# Fitting a nanobody to an XRE family transcriptional regulator

The target is an XRE family transcriptional regulator from Gammaproteobacteria.

Target sequence: MHPADIKAALEKANSNQLEIARLCKVSDSCVNHIIYGRSTSRRIADVIAAKTGLPLSQLWPGRYEKTPRQAA

Starting nanobody, numbered sequentially along its chain: DVQLVESGGGLVQAGGSLGLSCAASGTISKDYDMGWYRQAPGKQREMVATSLSMGVTIYADSAKGRFTISRDNAKNTVYLQMNSLKPEDTAVYYCNYVDVHGRDDDDDYWGQGTQVTVSS

Computed backbone of the complex, before any changes:
């Protein structure tokens, strides 16, 4: 999903990058890097997904598909 | 190091309710998130509800209006009350703990998982 479309989905959900940064206690720059796919954070990505109502696989295809170590 | 002890789960009829709990112990961070994820067979793990360290709760759309997460900071414990359960809610439910000040995606902790089965 294009970073501009992710930002638009947040706005449509009455949210934005600054709110995500405050909720996750990270910098605005950190959230920006996650949105653009320049770095990964499951914790931040999950908050964005919950706010937008979109799955991680749609937001960032192929990025967050690993199985947790303790799930077996 | 953090240890997570999950309890609850089981078999329930559609429309029923079930409560889960998860207690964290060990070296507990000053700031941490705790929440619940689930994974159905053949599907990816998805967030259900998270209690953020700053006190805000975040729900997936599938959980809104039916599930309630709560947190007891004195016990480092989170609870998930699941009401109006549907067969689609059938999954293994995992407790998650994340140190907010951690710098690595691999610094989070996961419970062993508890099976929730909702029969039609």

Every structure and effect here comes from a computed prediction of the interface, and none is measured.

## The CDRs facing target Leu23, Lys25 and Arg43

Problem: Does D31W+L52V+D105Q tend to improve or spoil binding? In the starting nanobody, Asp31 forms a salt bridge with target Lys25, Leu52 rests on target Leu23, and Asp105 grazes target Arg42.

Solution: It badly spoils predicted binding, and no reliable pose emerges. Losing the salt bridge may contribute. The starting design remains the template, the best design so far on which each step builds.

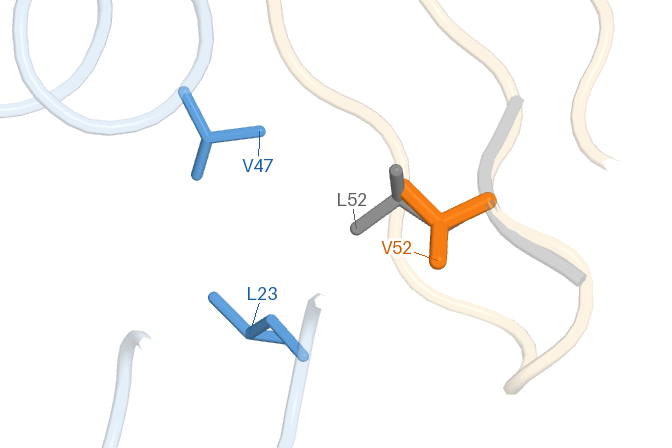
L52V laid onto the earlier pose, with the old side chain gray, the new one orange, and target Leu23 and Val47 blue. Throughout, dashed lines are the polar contacts of just the one model drawn; the description keeps to bonds found in a majority of the models.

Problem: Should D31W+L52A+D108W be a priority to make? Binder Asp31 and Asp108 pair with target Lys25 and Arg42 respectively, and binder Leu52 meets target Leu23.

Solution: No, predicted binding falls steeply. The nanobody cannot be placed with confidence, plausibly because two salt bridges go while a hydrophobic side chain shrinks.

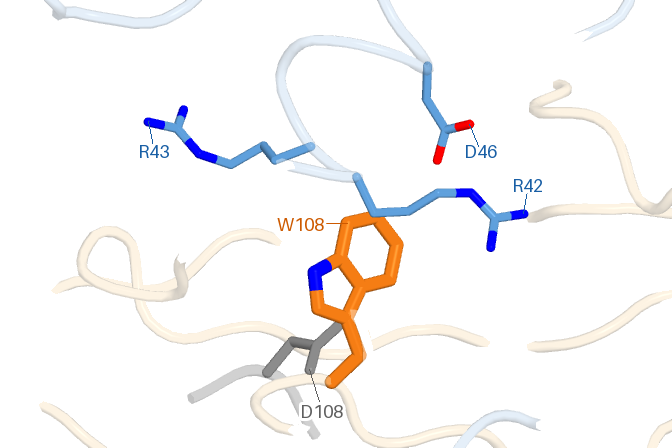
D108W beside target Arg42, Arg43 and Asp46.

Problem: How does D33Q+S53F+M54S affect binding? Binder Asp33 forms a salt bridge with target Arg43, Ser53 hydrogen-bonds to target Lys25, and Met54 leans on target Leu23.

Solution: Favourably: predicted binding improves, and this becomes the template. In a shifted pose, Gln33 lies against target Arg43 and Phe53 covers target Leu23, Cys24 and Lys25. Ser54 has no steady partner, and Asp108 loses its salt bridge to target Arg42. The broad aromatic ring may outweigh those losses, though no swap is tested alone.

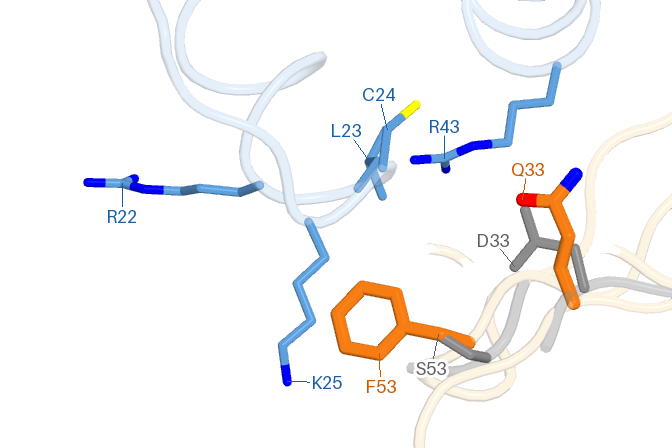
S53F and D33Q with target Leu23, Cys24, Lys25 and Arg43.

Problem: Is D31S+L52Q likely to help or harm binding? Binder Asp31 packs and pairs with target Lys25, while Leu52 sits against target Leu23.

Solution: It is predicted to do great harm, and leaves no dependable pose. Serine cannot keep the charge pair, and polar glutamine is probably a poor neighbour for leucine.

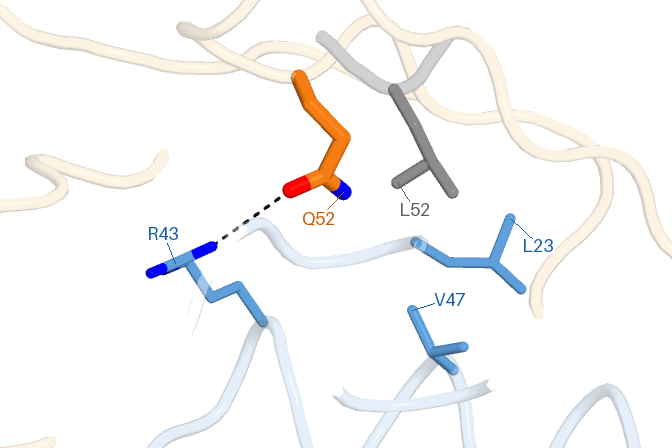
L52Q near target Leu23, Arg43 and Val47.

Problem: Does Q33D+L52M+V98Y deserve priority? Binder Gln33 and Val98 both lie against target Arg43, and Leu52 against target Leu23.

Solution: No, expected binding drops. The pose is uncertain, so crowding by the larger tyrosine is only one possible cause.

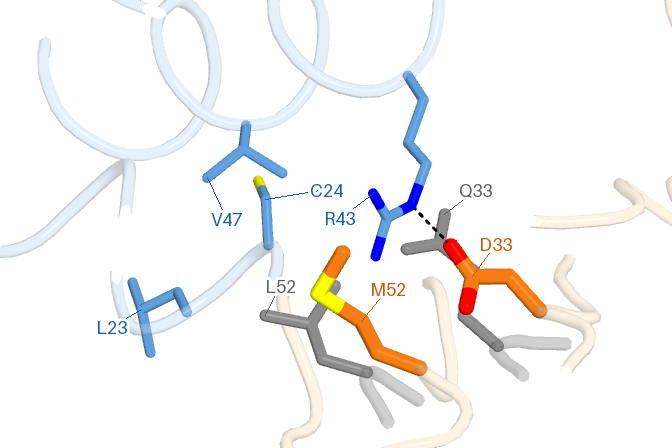
L52M and Q33D with target Leu23, Cys24, Arg43 and Val47.

Problem: What is the effect of L52V+N96M+V98S+D105E? Binder Leu52 touches target Leu23, Asn96 has no steady contact, Val98 touches target Arg43, and Asp105 now pairs with target Lys66.

Solution: Favourable: modelled binding improves, and all four swaps enter the template. The pose moves again. Val52 keeps target Leu23, Met96 and Ser98 meet target Arg43, and Glu105 brushes target Thr40. Binder Gln33 gains a hydrogen bond to target Arg43, and framework Tyr37 and Arg45 engage target Arg42. A better fit around these arginines may explain the gain. L52V also appeared in the first step, so a losing combination does not condemn each member.

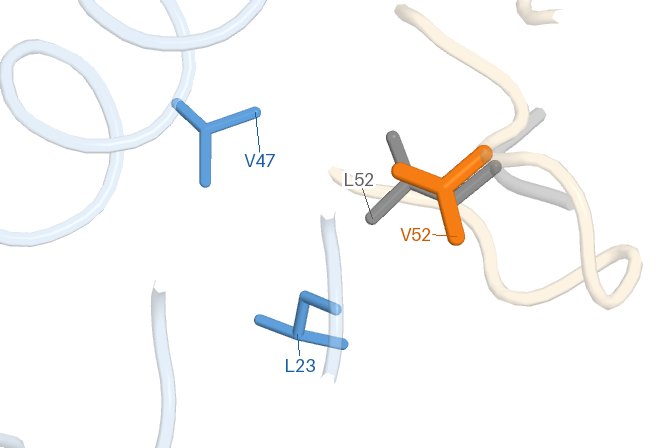
L52V beside target Leu23 and Val47.

## The acidic stretch of CDR3 and the target's arginines

Problem: Does V52T+E105H+D108Y tend to strengthen or weaken binding? Binder Val52 rests on target Leu23, while Glu105 and Asp108 only skim target Thr40 and Arg42.

Solution: It weakens predicted binding. Thr52 and His105 keep similar contacts, and Tyr108 settles against target Arg42 and Pro68, but binder Met96 and Asp106 stop packing against target Arg43. The new aromatic contact may not repay that loss.

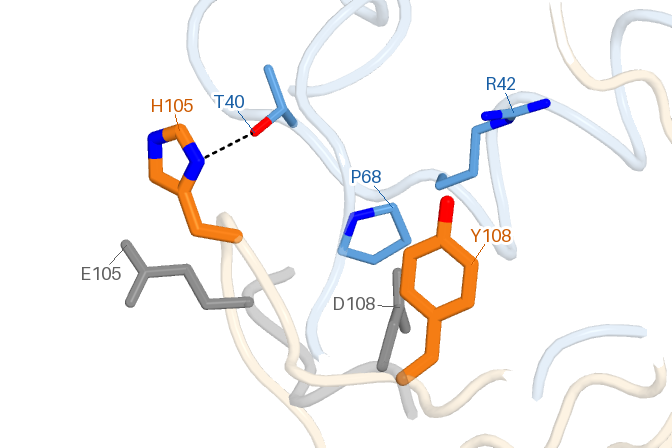
D108Y and E105H with target Thr40, Arg42 and Pro68.

Problem: Is Q33D+F53S+S98G+D106G worth making? Binder Gln33, Ser98 and Asp106 all engage target Arg43, Asp106 also bonds to target Ser41, and Phe53 covers target Leu23 and Lys25.

Solution: No, computed binding falls sharply, with no trustworthy pose. Removing the ring and several partners of the arginine probably strips both patches at once.

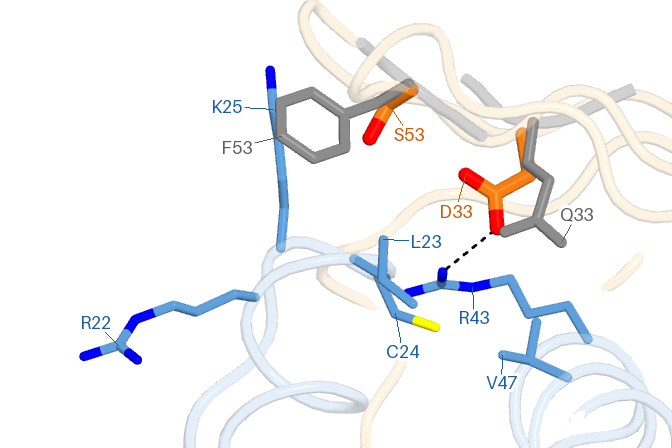
F53S and Q33D with target Leu23, Lys25, Arg43 and their neighbours.

Problem: What does D99G+D106E do to binding? Binder Asp99 grazes target Arg43, while Asp106 forms a salt bridge with it and a hydrogen bond with target Ser41.

Solution: It is very unfavourable in the prediction. Gly99 has no steady contact, Glu106 only skims target Ser41 and Arg42, and binder Phe53 slips off target Leu23. Glutamate keeps the charge but may be too long for this spot, or glycine may loosen the loop.

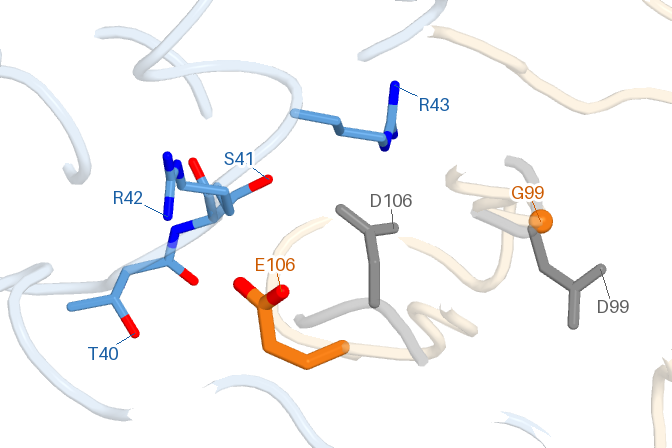
D106E and D99G near target Thr40, Ser41, Arg42 and Arg43.

## CDR2 and CDR3 around target Leu23 and Lys25

Problem: Would F53Y+V100I improve or spoil binding? Binder Phe53 lies on target Leu23 and Lys25, and Val100 on target Lys25 and Arg43.

Solution: It seems to do neither in the prediction, so the template stays. Both new residues keep the same partners, suggesting room for an extra hydroxyl and an extra carbon.

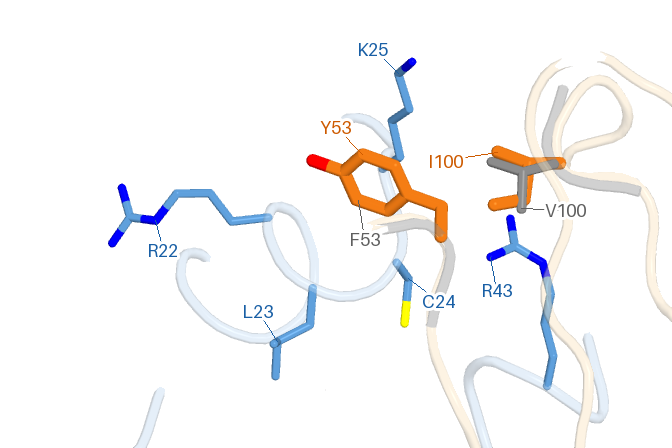
F53Y and V100I with target Leu23, Cys24, Lys25 and Arg43.

Problem: Should T50V+G102Y+Y109D move up the queue? Binder Thr50 grazes target Val47, Gly102 grazes target Lys25 and Val26, and Tyr109 rests on target Ala71.

Solution: There is no particular reason: predicted binding is about unchanged, and the template is kept. Val50 and Asp109 have no steady partners, and Tyr102 just reaches target Arg43. The contact with target Ala71 appears dispensable.

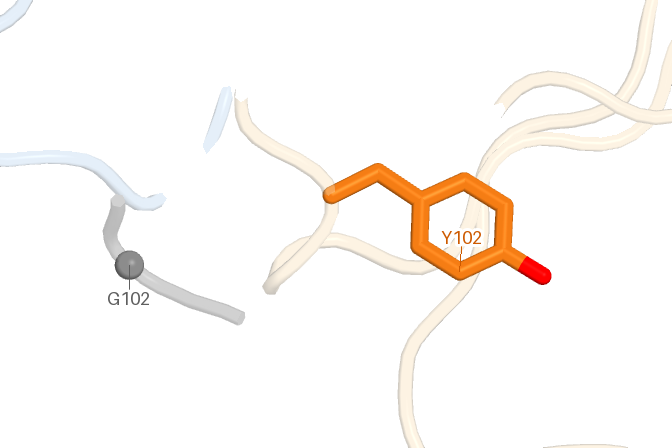
G102Y with the old binder laid onto the new pose and no target residue close enough to draw.

Problem: How does binding respond to F53Y+D108K? Binder Phe53 covers target Leu23 and Lys25, and Asp108 lightly touches target Arg42.

Solution: Unfavourably: modelled binding suffers greatly, and the pose is unresolved. Since Tyr53 was tolerated earlier, suspicion falls on Lys108, whose positive charge may repel target Arg42.

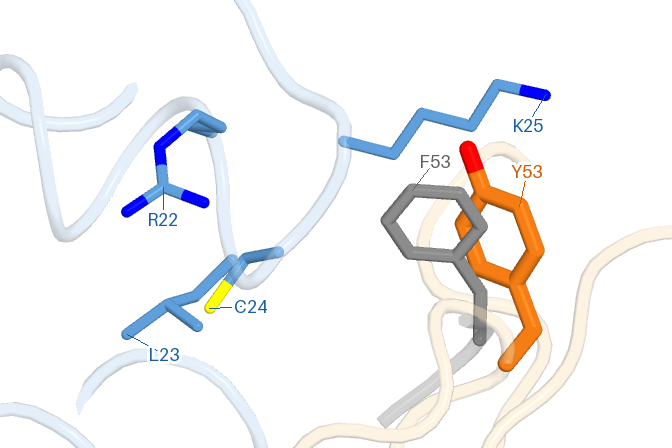
F53Y laid onto the earlier pose, by target Arg22, Leu23, Cys24 and Lys25.

Problem: Does F53Y+S98Q tend to help or hurt? Binder Phe53 sits on target Leu23 and Lys25, and Ser98 against target Arg43.

Solution: It hurts predicted binding severely. Tyr53 hydrogen-bonds to the backbone of target Arg22, and Gln98 to target Arg43, yet binder Met96 loses that arginine and Asp104 loses bonds to target His33 and Ser39. The longer glutamine may displace CDR3, costing more than the new bonds return.

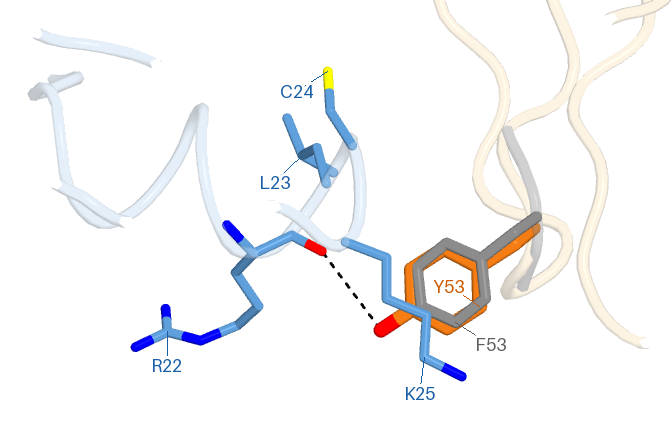
F53Y beside target Arg22, Leu23, Cys24 and Lys25.

Problem: Should F53E+I58A+V100R+R103Y be prioritized? Binder Phe53 meets target Leu23 and Lys25, Ile58 meets target Val47, Val100 meets target Lys25 and Arg43, and Arg103 skims target Val26 and Cys30.

Solution: No, expected binding plunges, and no convincing pose remains. Likely causes include lost hydrophobic packing and a new arginine near two positive target residues.

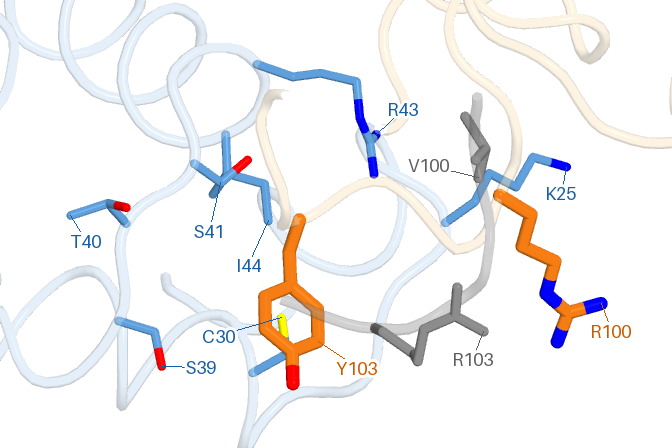
V100R and R103Y with target residues including Lys25, Cys30, Ser39 and Arg43.

Problem: What effect does V52S+D108A have? Binder Val52 presses on target Leu23, and Asp108 brushes target Arg42.

Solution: A strongly unfavourable one on predicted binding, with no reliable placement. Serine offers leucine little nonpolar surface, and alanine removes a negative charge near the arginine. Either could matter.

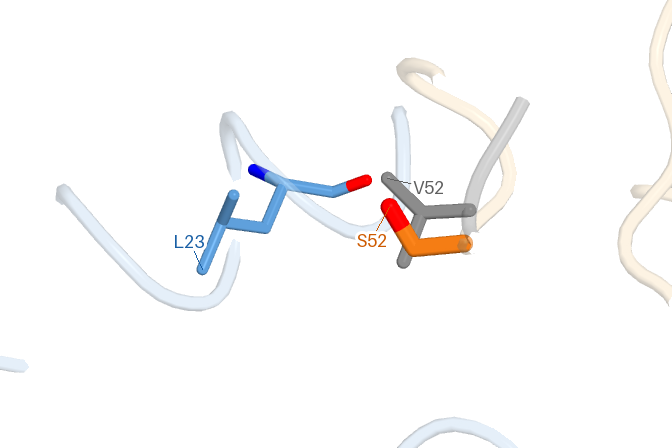
V52S laid onto the earlier pose, next to target Leu23.

## The rim of the interface and the area around target Arg43

Problem: Is T57S+E105H likely to improve or spoil binding? Binder Thr57 has no steady contact, and Glu105 only grazes target Thr40.

Solution: It improves predicted binding, and both swaps join the template. Neither new residue holds the target steadily. Binder Ile58 gains contact with target Leu23, while Asp106 loses its bond to target Ser41. These contacts do not clearly explain the gain.

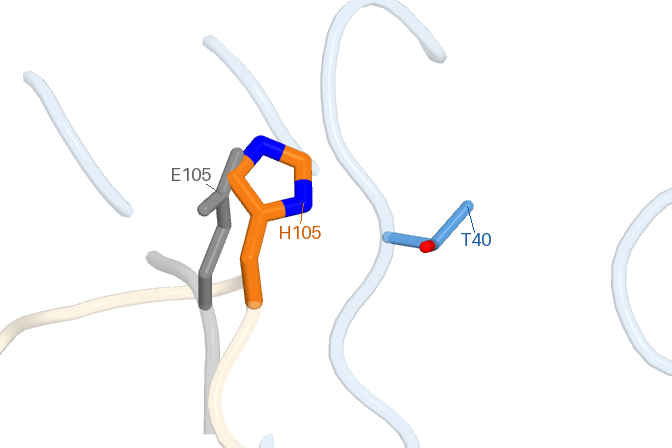
E105H near target Thr40.

Problem: Does G102E+Y109W merit priority? Binder Gly102 just reaches target Val26, and Tyr109 lies on target Ala71.

Solution: Yes, predicted binding rises, and this becomes the template. Glu102 packs against target Val26 and Cys30 and hydrogen-bonds to both the backbone and side chain of target Ser27. Binder His101 adds a backbone bond to target Arg43, while Trp109 has no steady partner. Glutamate plausibly reaches a loop that glycine could not, although the swaps are not tested separately.

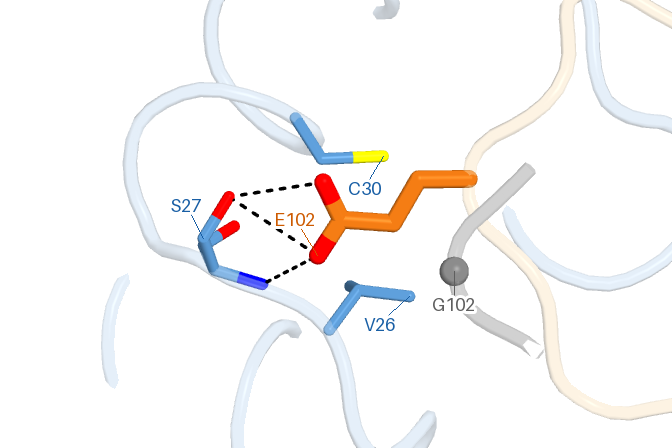
G102E with target Val26, Ser27 and Cys30.

Problem: How does Q33V+S98D bear on binding? Binder Gln33 hydrogen-bonds to the backbone and side chain of target Arg43, and both it and Ser98 pack against that residue.

Solution: Unfavourably: computed binding suffers heavily, and no credible pose emerges. Valine cannot replace glutamine's hydrogen bonds, and offering the arginine an acid apparently does not compensate.

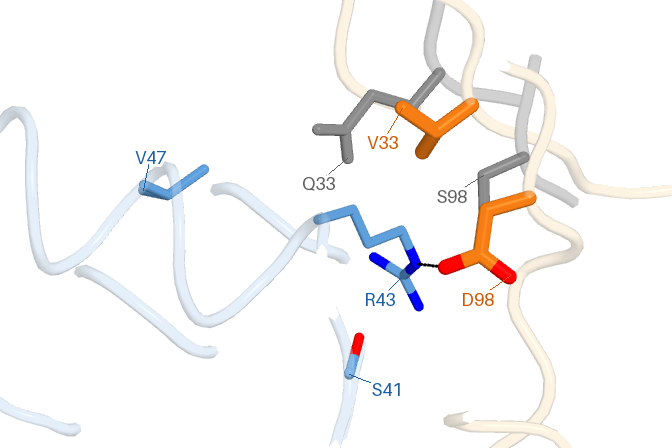
Q33V and S98D near target Ser41, Arg43 and Val47.

## The whole interface

The best design carries D33Q+L52V+S53F+M54S+T57S+N96M+V98S+G102E+D105H+Y109W. It is predicted to bind far better than the start, with a confidently modelled interface.

Final sequence: DVQLVESGGGLVQAGGSLGLSCAASGTISKDYQMGWYRQAPGKQREMVATSVFSGVSIYADSAKGRFTISRDNAKNTVYLQMNSLKPEDTAVYYCMYSDVHERDHDDDWWGQGTQVTVSS

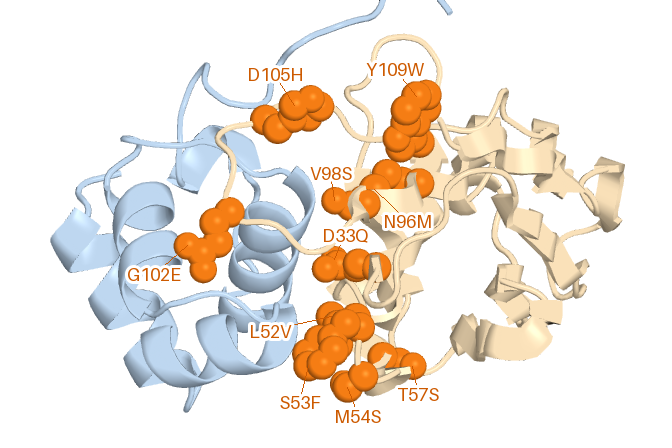
The final complex, with the target pale blue, the binder pale orange and side chains that differ from the start as orange spheres.

The predictions favour hydrophobic cover for target Leu23 and Val47, supplied by binder Val52, Phe53, Val56 and Ile58. Position 52 does best with valine or leucine, and position 53 with an aromatic ring. Next door, target Lys25 pairs with binder Asp31 and lies against Phe53 and Val100.

Around target Arg43, they favour a hydrogen-bonding glutamine at binder position 33 and a compact residue such as serine at 98. Binder Glu102 and Asp104 supply polar contacts to target Ser27 and Thr40, while framework Tyr37, Arg45 and Met47 hold the patch formed by target Arg42 and Asp46.

The predictions discourage polar residues at binder position 52, long or bulky ones at 98, and new positive charges near the target's arginines. They also favour keeping binder Asp31, Asp106 and Asp108, since every step that replaces one fares worse. All of these swaps come in combinations, so each preference is an inference.